The starting design is an antibody Fv modelled against a phosphopantetheine-binding protein from Acidobacteriota, with its heavy chain (HC) supplying most of the interface and its light chain (LC) lining one side. All structures and outcomes here are computed predictions, untested by experiment.

Target: MVADRLPPPAAREVEDRIMDFVRRELLSPEVNVDREDDLLSGDLLDSVAVLRLAAFVEEEFEFKIQPADFVIENFQNVAVLADYVQRASGR

Starting design: VH: EVQLVESGGGVVQPGRSLRLSCAASGFTFSDYDMHWVRQAPGKGLEWVAVIRYISGRTYYADSVKGRFTISRDNSKSTLYLQMNNLRAEDTAVYYCARFKIIIDGGGLFLFLGLDYWGQGTLVTVSS VL: QSVLTQPPSVSAAPGQKVTISCSGSSSIIGSSYVSWYQQLPGTAPKLLIYDNNKRPSGIPDRFSGSKSGTSATLGITGLQTGDEADYYCGTLDASTGKDVFGGGTKLTVL

Predicted complex (target, then binder):
């Protein structure tokens, strides 16, 4: 099928899909977050959010996060995570 | 020093309700996710519900979703489980437990597990 | 649906070594943590191992944990009669935000 051969999503699309997951699944409905807001040390996300984000991006973008990359530097905000995903998945 | 004490268990008829409490002490309650886990007589552990400490989001096992409500009062360091429309299969010892993730000095995430548990409160649903 | 699978029972003599396996049936959780809990008869569960292979303060080093692929293992060496208990593995299903326990393993020390 032609859809199966489409190139990986553009960098903006990677960030938008991560942001949608964060808003839908990880935040209280009344909370807004911007792309550079500190997700993990800034009282925005749950204690297990990093595991849920990792599982989401691996499934959504079809790659595996290496153990050495499972660090706060790559998960600190949506912008940083999207940049990591783009680099790691070849996008 | 860390203590979790469940209460509110008892014998009830099917279709009735109970509210369980878990009184916490010896730690900053508002910094922890709080879980309920149950164990039917002679059976294994079954996870029931969690309430996350930052987002306040709640998650439930399919077996209790729509009937049970987990909640917390951080000002009283107390976790609750409202159990409605009770069934015989809800008969179990109910435990509360705490959970936290920390970040070490190197930036690695550490998942502490359910590191402290209460001693449980027995709920028996019997006609 | 996906559950954590443990053998229902294991046994060994005092002083011997035993291992207890925990097999994941789901690949949804990539680099998830595994915890192990000991439940002595008539008591609440107690954390033995967290984050796959780490011991809380007070847990002796004859208890060890490891994880490889979709399987985790609890190792107990120098078995004592006081180790006779039920043992559970547990983890987070990151795709749903829900926790799950294995069915438990009864350790008998003969």
């Amino acid at each position: 099928m032609v859809a199966d051969r489409l190139p990986p999503p553009a960098a903006r699309e990677v960030e938008d899909r991560i942001m949608d997951f964060v808003r839908r699944e990880l935040l209280s409905p009344e909370v807004n977050v911007d792309r550079e807001d500190d997700l993990l040390s800034g009282d925005l996300l749950d204690s297990v959010a990093v595991l849920r984000l990792a599982a989401f991006v691996e499934e959504e973008f079809e790659f595996k996060i290496q153990p050495a990359d499972f660090v706060i530097e790559n998960f600190q905000n949506v912008a940083v995570l999207a940049d990591y995903v783009q680099r790691a998945s070849g996008r | 020093e860390v203590q979790l004490v469940e209460s509110g268990g008892g014998v009830v008829q099917p279709g009735r309700s109970l509210r369980l409490s878990c009184a916490a002490s010896g730690f900053t309650f508002s910094d922890y996710d709080m879980h309920w886990v149950r164990q039917a007589p002679g059976k294994g552990l079954e996870w029931v519900a969690v309430i996350r400490y930052i987002s306040g989001r709640t998650y439930y096992a399919d077996s209790v979703k729509g009937r049970f409500t987990i909640s917390r009062d951080n000002s009283k360091s107390t976790l609750y489980l409202q159990m409605n429309n009770l069934r015989a299969e809800d008969t179990a010892v109910y435990y509360c437990a705490r959970f936290k993730i920390i970040i070490d000095g190197g930036g690695l995430f550490l998942f502490l597990g359910l590191d402290y548990w209460g001693q449980g409160t027995l709920v028996t649903v019997s006609s | 649906q996906s559950v954590l699978t443990q053998p229902p029972s294991v046994s060994a003599a005092p002083g011997q070594k035993v291992t207890i396996s925990c097999s994941g049936s789901s690949s949804i959780i990539g680099s998830s943590y595994v915890s192990w809990y000991q439940q002595l008869p008539g008591t609440a569960p107690k954390l033995l191992i967290y984050d796959n292979n780490k011991r809380p303060s007070g847990i002796p080093d004859r208890f060890s944990g490891s994880k490889s692929g979709t399987s985790a293992t609890l190792g107990i060496t120098g078995l004592q009669t006081g180790d006779e208990a039920d043992y559970y593995c547990g983890t987070l299903d990151a795709s749903t935000g829900k926790d799950v326990f294995g069915g438990g393993t009864k350790l008998t020390v003969l």

Numbering is sequential along each chain; binder residues carry HC or LC, and unprefixed residues belong to the target. CDR-H2 lies against the target loop around Asp46. From CDR-H3, HC Phe109 settles into a hydrophobic patch of Leu40, Val50, Phe70, Val71, Ile72 and Phe75, while the light chain meets the helix bearing Leu51 and Arg52. Each variant is built on and compared with the reference, the best design so far.

HC Ser55His/Arg57Met with LC Gly97Gln makes predicted binding worse. In the reference, HC Ser55 hydrogen-bonds to Asp46 and Ser28, HC Arg57 bonds to the backbone of Glu25 and Leu27, and LC Gly97 grazes Arg52. The variant cannot be placed reliably, so a lost hydroxyl bond to Asp46 is only a possible cause.

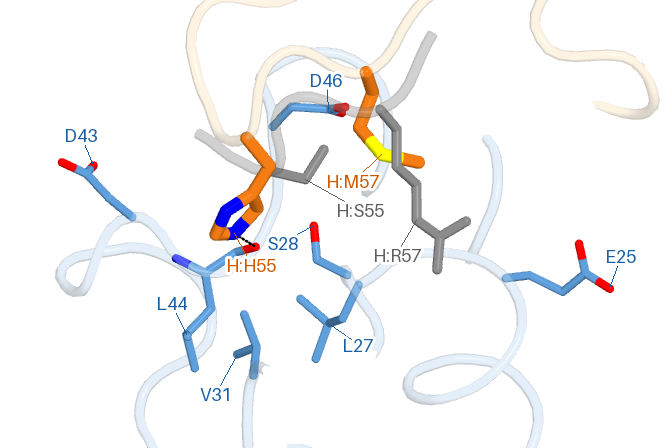
HC Arg57Met/Ser55His near Glu25, Leu27, Ser28 and Asp46, with old side chains gray, new ones orange and target residues blue. Dashes in these pictures mark polar contacts in a single prediction; the text goes by what most predictions agree on, which may be fewer bonds.

Checked in silico, HC Gly56Ser/Gly107Tyr with LC Ser31Thr looks like a downgrade. HC Gly107 pairs backbone to backbone with Ile72, whereas the other two sites make little or no contact. No dependable pose emerges, but tyrosine may hinder a close approach that glycine allows.

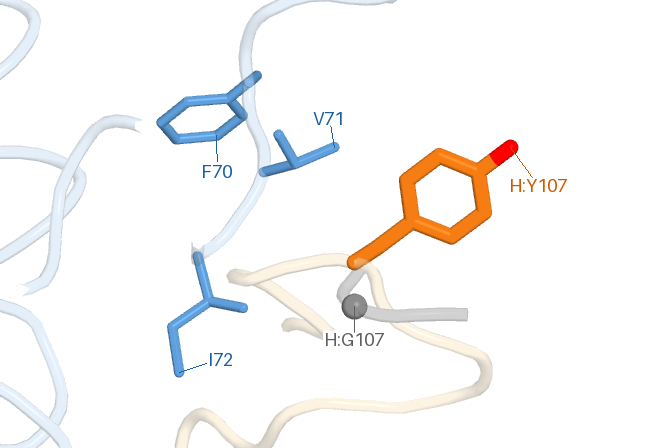
HC Gly107Tyr, overlaid on the earlier pose, beside Phe70, Val71 and Ile72.

Modelled in complex, the variant HC Arg57Val with LC Ser31Lys/Leu92Ile is seemingly a stronger binder, and becomes the reference. Where serine only brushed Leu51, LC Lys31 rests against Ala55 and forms a salt bridge with Glu58. LC Ile92 keeps Leu51 but releases Val48, and LC Tyr33 gains Phe70. The new charge pair may outweigh the hydrogen bonds surrendered with HC Arg57.

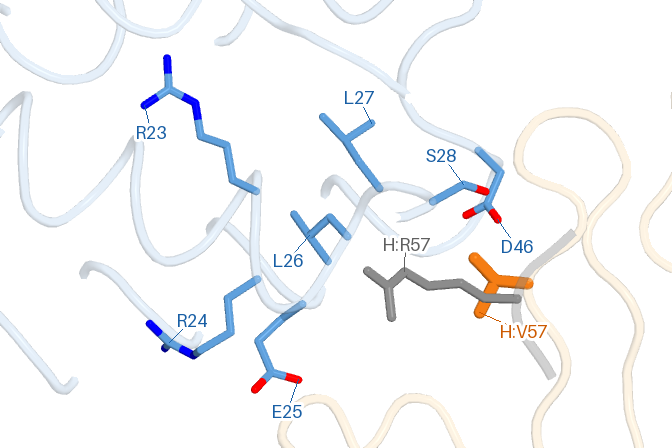
HC Arg57Val beside Glu25, Leu26, Leu27 and Ser28.

The binder carrying HC Phe109Lys with LC Lys31Asp falls far below the reference in predicted binding. With no trustworthy pose, chemistry suggests two causes: one swap brings a charge to the hydrophobic patch, and the other turns the partner of Glu58 into a like charge.

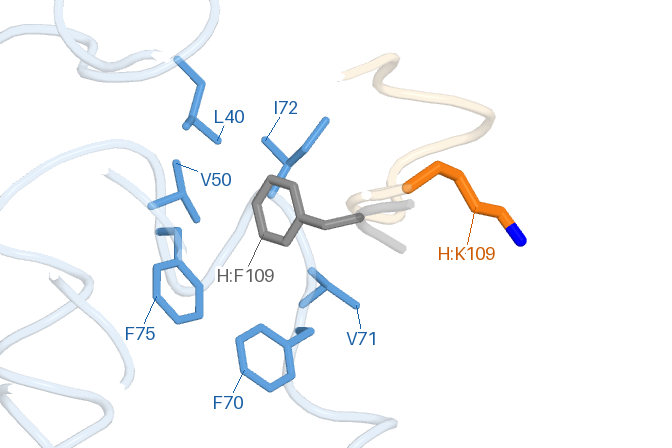
HC Phe109Lys with Leu40, Val50, Phe70 and Phe75.

With HC Ser55Ile/Tyr59Ile/Phe111Tyr present, the binder's hold is expected to loosen greatly. HC Ile59 cannot reproduce the tyrosine's hydrogen bond to Arg52, and HC Ile55 loses the serine's light contact with Ser28 and Asp46. HC Tyr111 still lies against Leu51 and Phe70, so suspicion falls on the two CDR-H2 swaps.

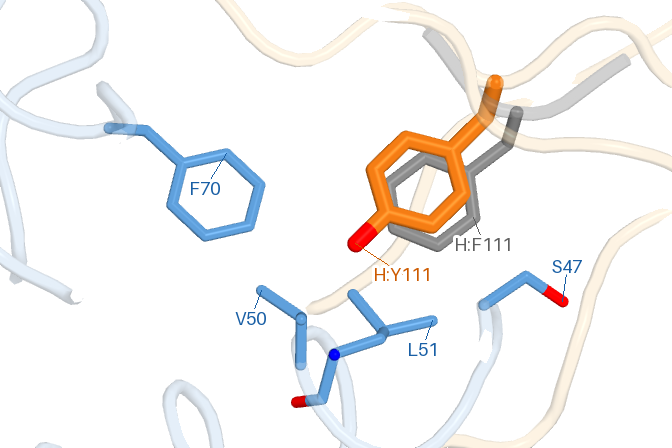
HC Phe111Tyr beside Val50, Leu51 and Phe70.

Relative to the reference, HC Arg52Gly/Ile102Glu seems to favor complex formation in the model, and both swaps are kept. HC Gly52 gives up a salt bridge to Asp46 and most of the packing there and at Val48; HC position 102 stays out of contact. Meanwhile HC Asp33 gains packing against Ser47 and Val48 and a bond to the Val48 backbone, though some packing elsewhere is lost. Removing the long arginine may let the target seat closer to CDR-H1.

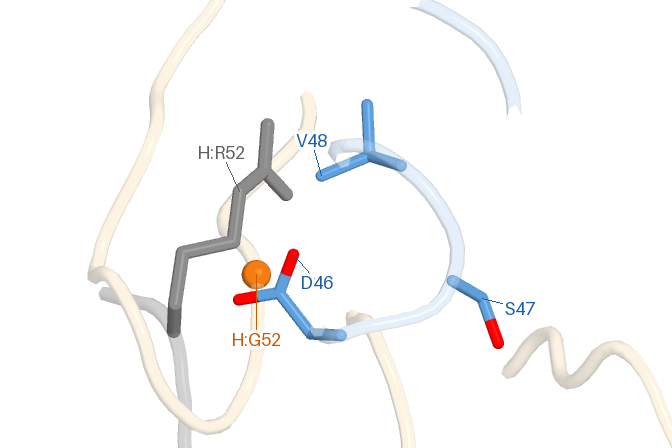
HC Arg52Gly beside Asp46, Ser47 and Val48.

HC Phe109Leu with LC Tyr33Phe leaves predicted binding about the same, and the reference stands. HC Leu109 preserves the contacts with Leu40, Phe70, Val71 and Phe75 and the backbone bond to Phe70, suggesting that this patch accepts an aliphatic side chain. LC Phe33 adds packing against Leu51, Ala54 and Phe70, while HC Val57 loses Val48, so gains and costs may cancel.

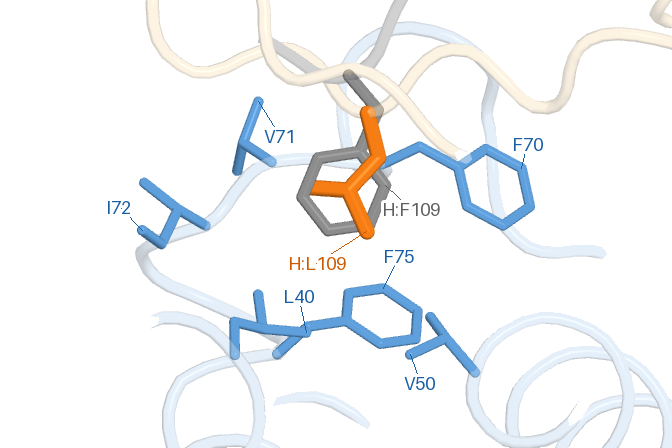
HC Phe109Leu among Leu40, Phe70, Val71 and Phe75.

Assessed computationally, HC Asp33Tyr/Phe99Gln looks like a severe downgrade. In the reference, HC Asp33 bonds to the Val48 backbone and HC Phe99 covers Ser47 and Leu51. The variant has no convincing pose; a bulky ring may crowd the first site, and a polar amide may suit Leu51 poorly.

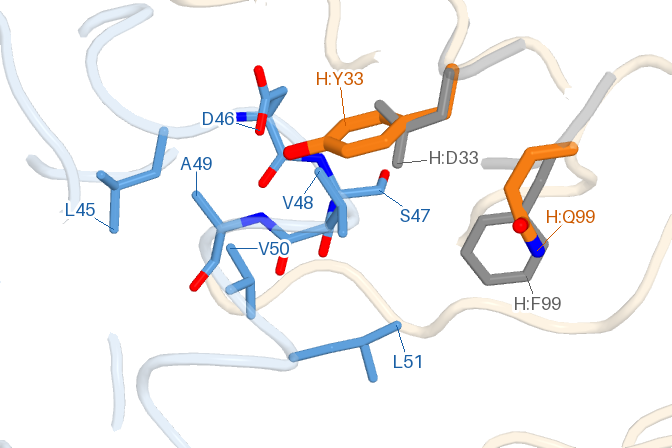
HC Asp33Tyr/Phe99Gln, overlaid on the earlier pose, near Ser47, Val48 and Leu51.

The variant HC Phe99Tyr with LC Ala94Ser/Gly97Tyr, modelled on the target, appears to bind more strongly and is carried forward. HC Tyr99 retains Ser47 and Leu51, and LC Ser94 firms up a faint contact with Ala55. Where glycine made no lasting contact, LC Tyr97 lies along Arg52, Ala55 and Phe56, with a backbone hydrogen bond to Arg52. Wider coverage by CDR-L3 plausibly contributes.

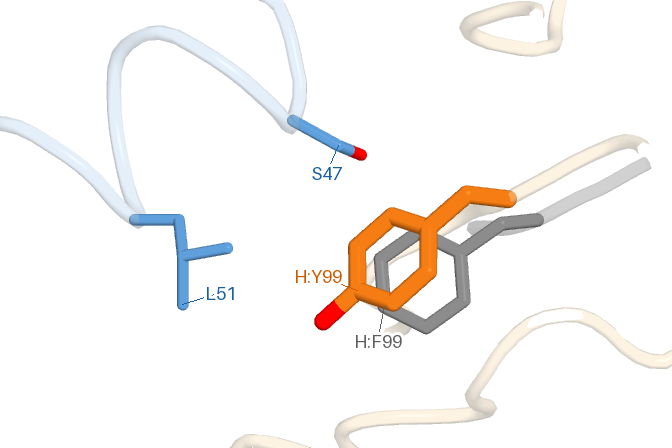
HC Phe99Tyr beside Ser47 and Leu51.

Carrying HC Ile54Ser/Lys100Leu/Phe109Lys, the binder is predicted to underperform the reference by a wide margin. HC Lys109 leaves the hydrophobic patch, probably because burying its charge is costly. HC Ser54 keeps a backbone bond to Asp46 but loses packing there and at Asp43, and HC Leu100 drops a marginal contact with Ser47. The pose shifts, and HC Asp33 loses its bond to Val48.

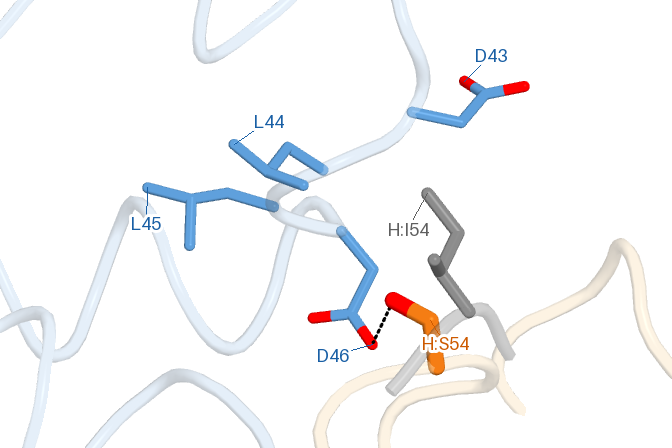
HC Ile54Ser beside the loop from Asp43 to Asp46.

Given HC Asp33Met/Tyr53Ala/Val57Tyr, the computed hold loosens sharply. Methionine lacks the carboxylate that bonds to the Val48 backbone, alanine trims a residue resting against Asp46, and tyrosine adds bulk where valine skims Glu25, Leu26 and Val48. No reliable pose is available to separate these possibilities.

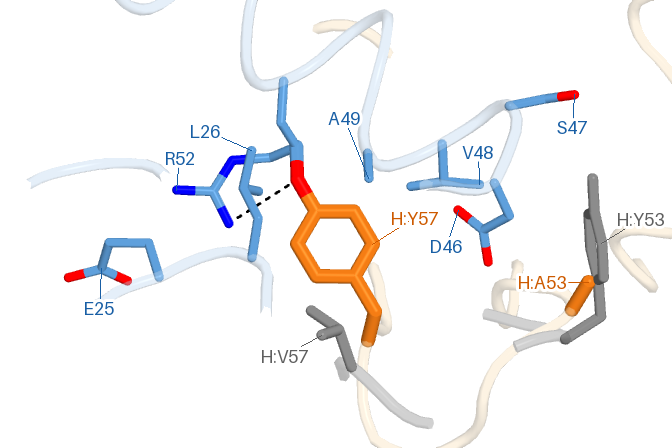
HC Val57Tyr/Tyr53Ala near Glu25, Leu26, Asp46 and Val48.

Against the reference, HC Tyr53Ile with LC Ser32Ile/Tyr97Val is predicted to disfavor complex formation. HC Ile53 maintains the contacts with Asp46, and LC position 32 stays clear of the target. LC Val97 touches Leu51 and Arg52 but forfeits Ala55, Phe56 and the hydrogen bond to Arg52, the clearest loss though not a proven cause.

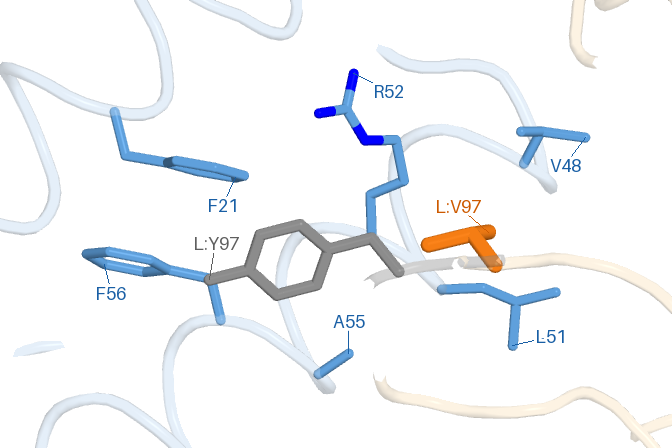
LC Tyr97Val beside Leu51, Arg52, Ala55 and Phe56.

HC Gly52Arg/Phe109Lys with LC Tyr97Asp makes modelled binding far worse. The swaps restore bulk near Asp46 and Val48 and replace two packed rings with charges. The pose is too uncertain to interpret, but lysine at HC position 109 again accompanies a large loss.

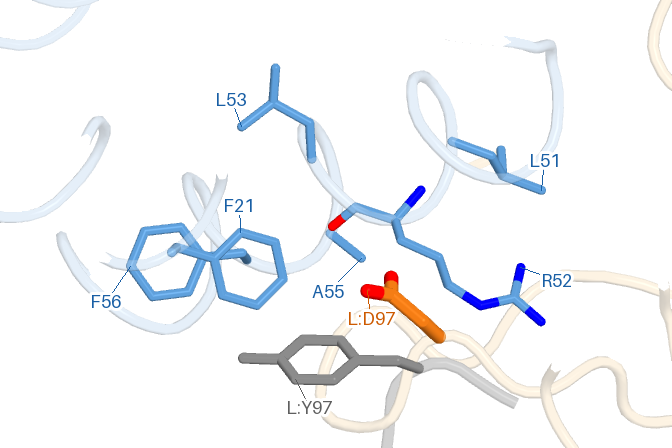
LC Tyr97Asp, overlaid on the earlier pose, near Arg52, Ala55 and Phe56.

In silico, HC Ser55Thr/Gly56Leu with LC Tyr97Pro looks like an upgrade, and becomes the reference. HC Thr55 keeps the serine's hydrogen bonds to Asp46 and adds packing against Leu45 and Asp46, plausibly through its extra methyl group. HC Leu56, like glycine, only grazes Asp46. LC Pro97 retains just a faint contact with Arg52, so the tyrosine's broad coverage appears dispensable in this combination.

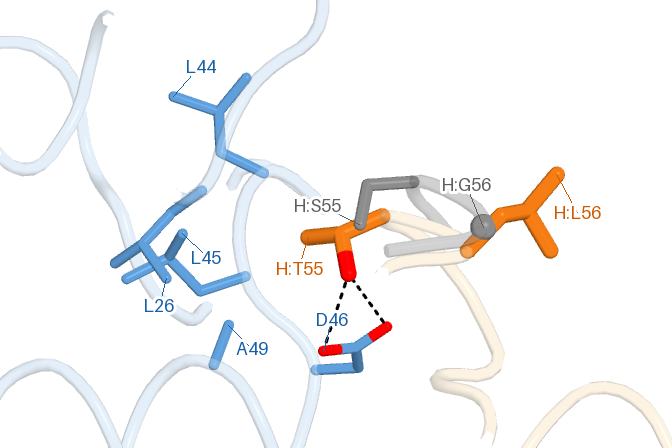
HC Ser55Thr/Gly56Leu near Leu44, Leu45 and Asp46.

In the modelled complex, HC Gly107Leu/Phe109Ile with LC Ser95Val is seemingly a much weaker binder. HC Leu107 loses the backbone bond to Ile72, HC Ile109 disengages from the hydrophobic patch, and LC Val95 trades Ala54 for glancing contacts. Hydrophobicity alone seems insufficient: losing glycine, or branching close to the backbone in isoleucine, may distort CDR-H3.

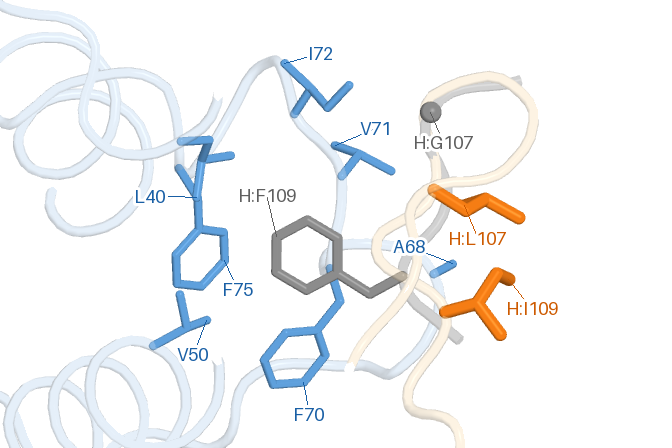
HC Phe109Ile/Gly107Leu with Phe70, Val71, Ile72 and Phe75.

The binder bearing HC Tyr53Pro/Ile54Ala with LC Ser95Leu trails the reference greatly in predicted binding. HC Pro53, having no amide hydrogen, loses the backbone bond to Asp46; HC Ala54 keeps its own but sheds packing against Asp43, Leu44 and Asp46. LC Leu95 meets Leu51 instead of Ala54. Hydrogen bonds from HC Asp33 and HC Tyr59 also vanish, suggesting that the disturbance spreads.

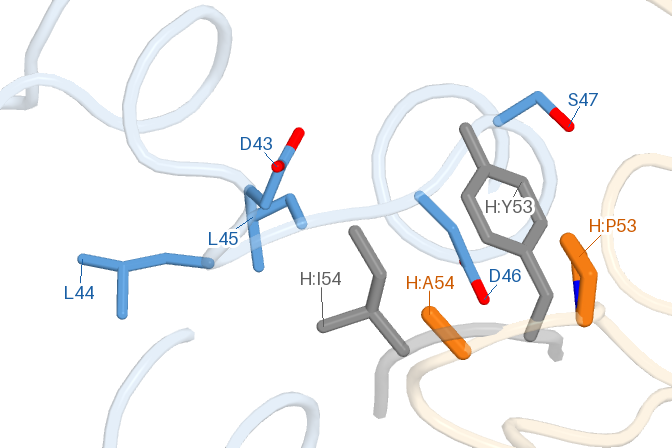
HC Ile54Ala/Tyr53Pro beside Asp43, Leu44 and Asp46.

The best design overall combines HC Arg52Gly/Ser55Thr/Gly56Leu/Arg57Val/Phe99Tyr/Ile102Glu with LC Ser31Lys/Leu92Ile/Ala94Ser/Gly97Pro. It is predicted to bind far better than the starting design, with a confidently modelled interface.

Final design: VH: EVQLVESGGGVVQPGRSLRLSCAASGFTFSDYDMHWVRQAPGKGLEWVAVIGYITLVTYYADSVKGRFTISRDNSKSTLYLQMNNLRAEDTAVYYCARYKIEIDGGGLFLFLGLDYWGQGTLVTVSS VL: QSVLTQPPSVSAAPGQKVTISCSGSSSIIGKSYVSWYQQLPGTAPKLLIYDNNKRPSGIPDRFSGSKSGTSATLGITGLQTGDEADYYCGTIDSSTPKDVFGGGTKLTVL

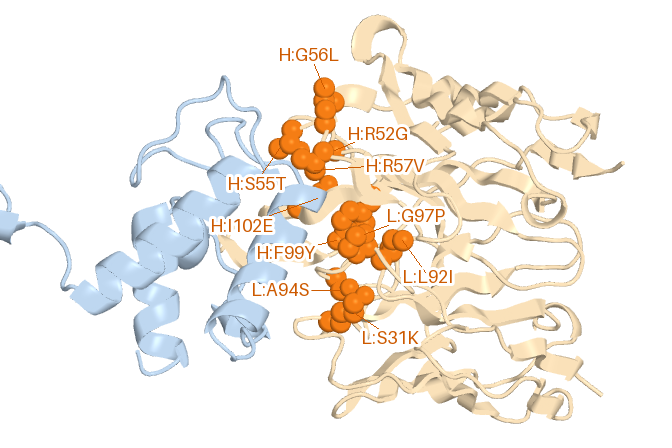
The whole final complex, with the target pale blue, the binder pale orange and side chains that differ from the start as orange spheres.

The predictions favor a binder that engages three neighboring surfaces, although swaps always come in groups and individual preferences remain inferences. At the Asp46 loop, they favor backbone hydrogen bonds from HC positions 53 to 55, a hydrophobic HC Ile54 and a small hydroxyl side chain such as HC Thr55. Along the helix from Ser47 to Arg52, they favor HC Asp33 bonding to the backbone, room left by HC Gly52, packing from HC Ile101, and aromatic rings at HC positions 59, 99 and 111. At the patch around Phe70, they favor phenylalanine, or perhaps leucine, at HC position 109, with HC Gly107 pairing with Ile72.

The light chain seems more adaptable, since neither the Glu58 salt bridge nor the LC Tyr97 packing features in the final interface. The changes to avoid are a charge at HC position 109, bulk at HC positions 33 and 107, proline at HC position 53, and loss of the hydroxyls at HC positions 55 and 59.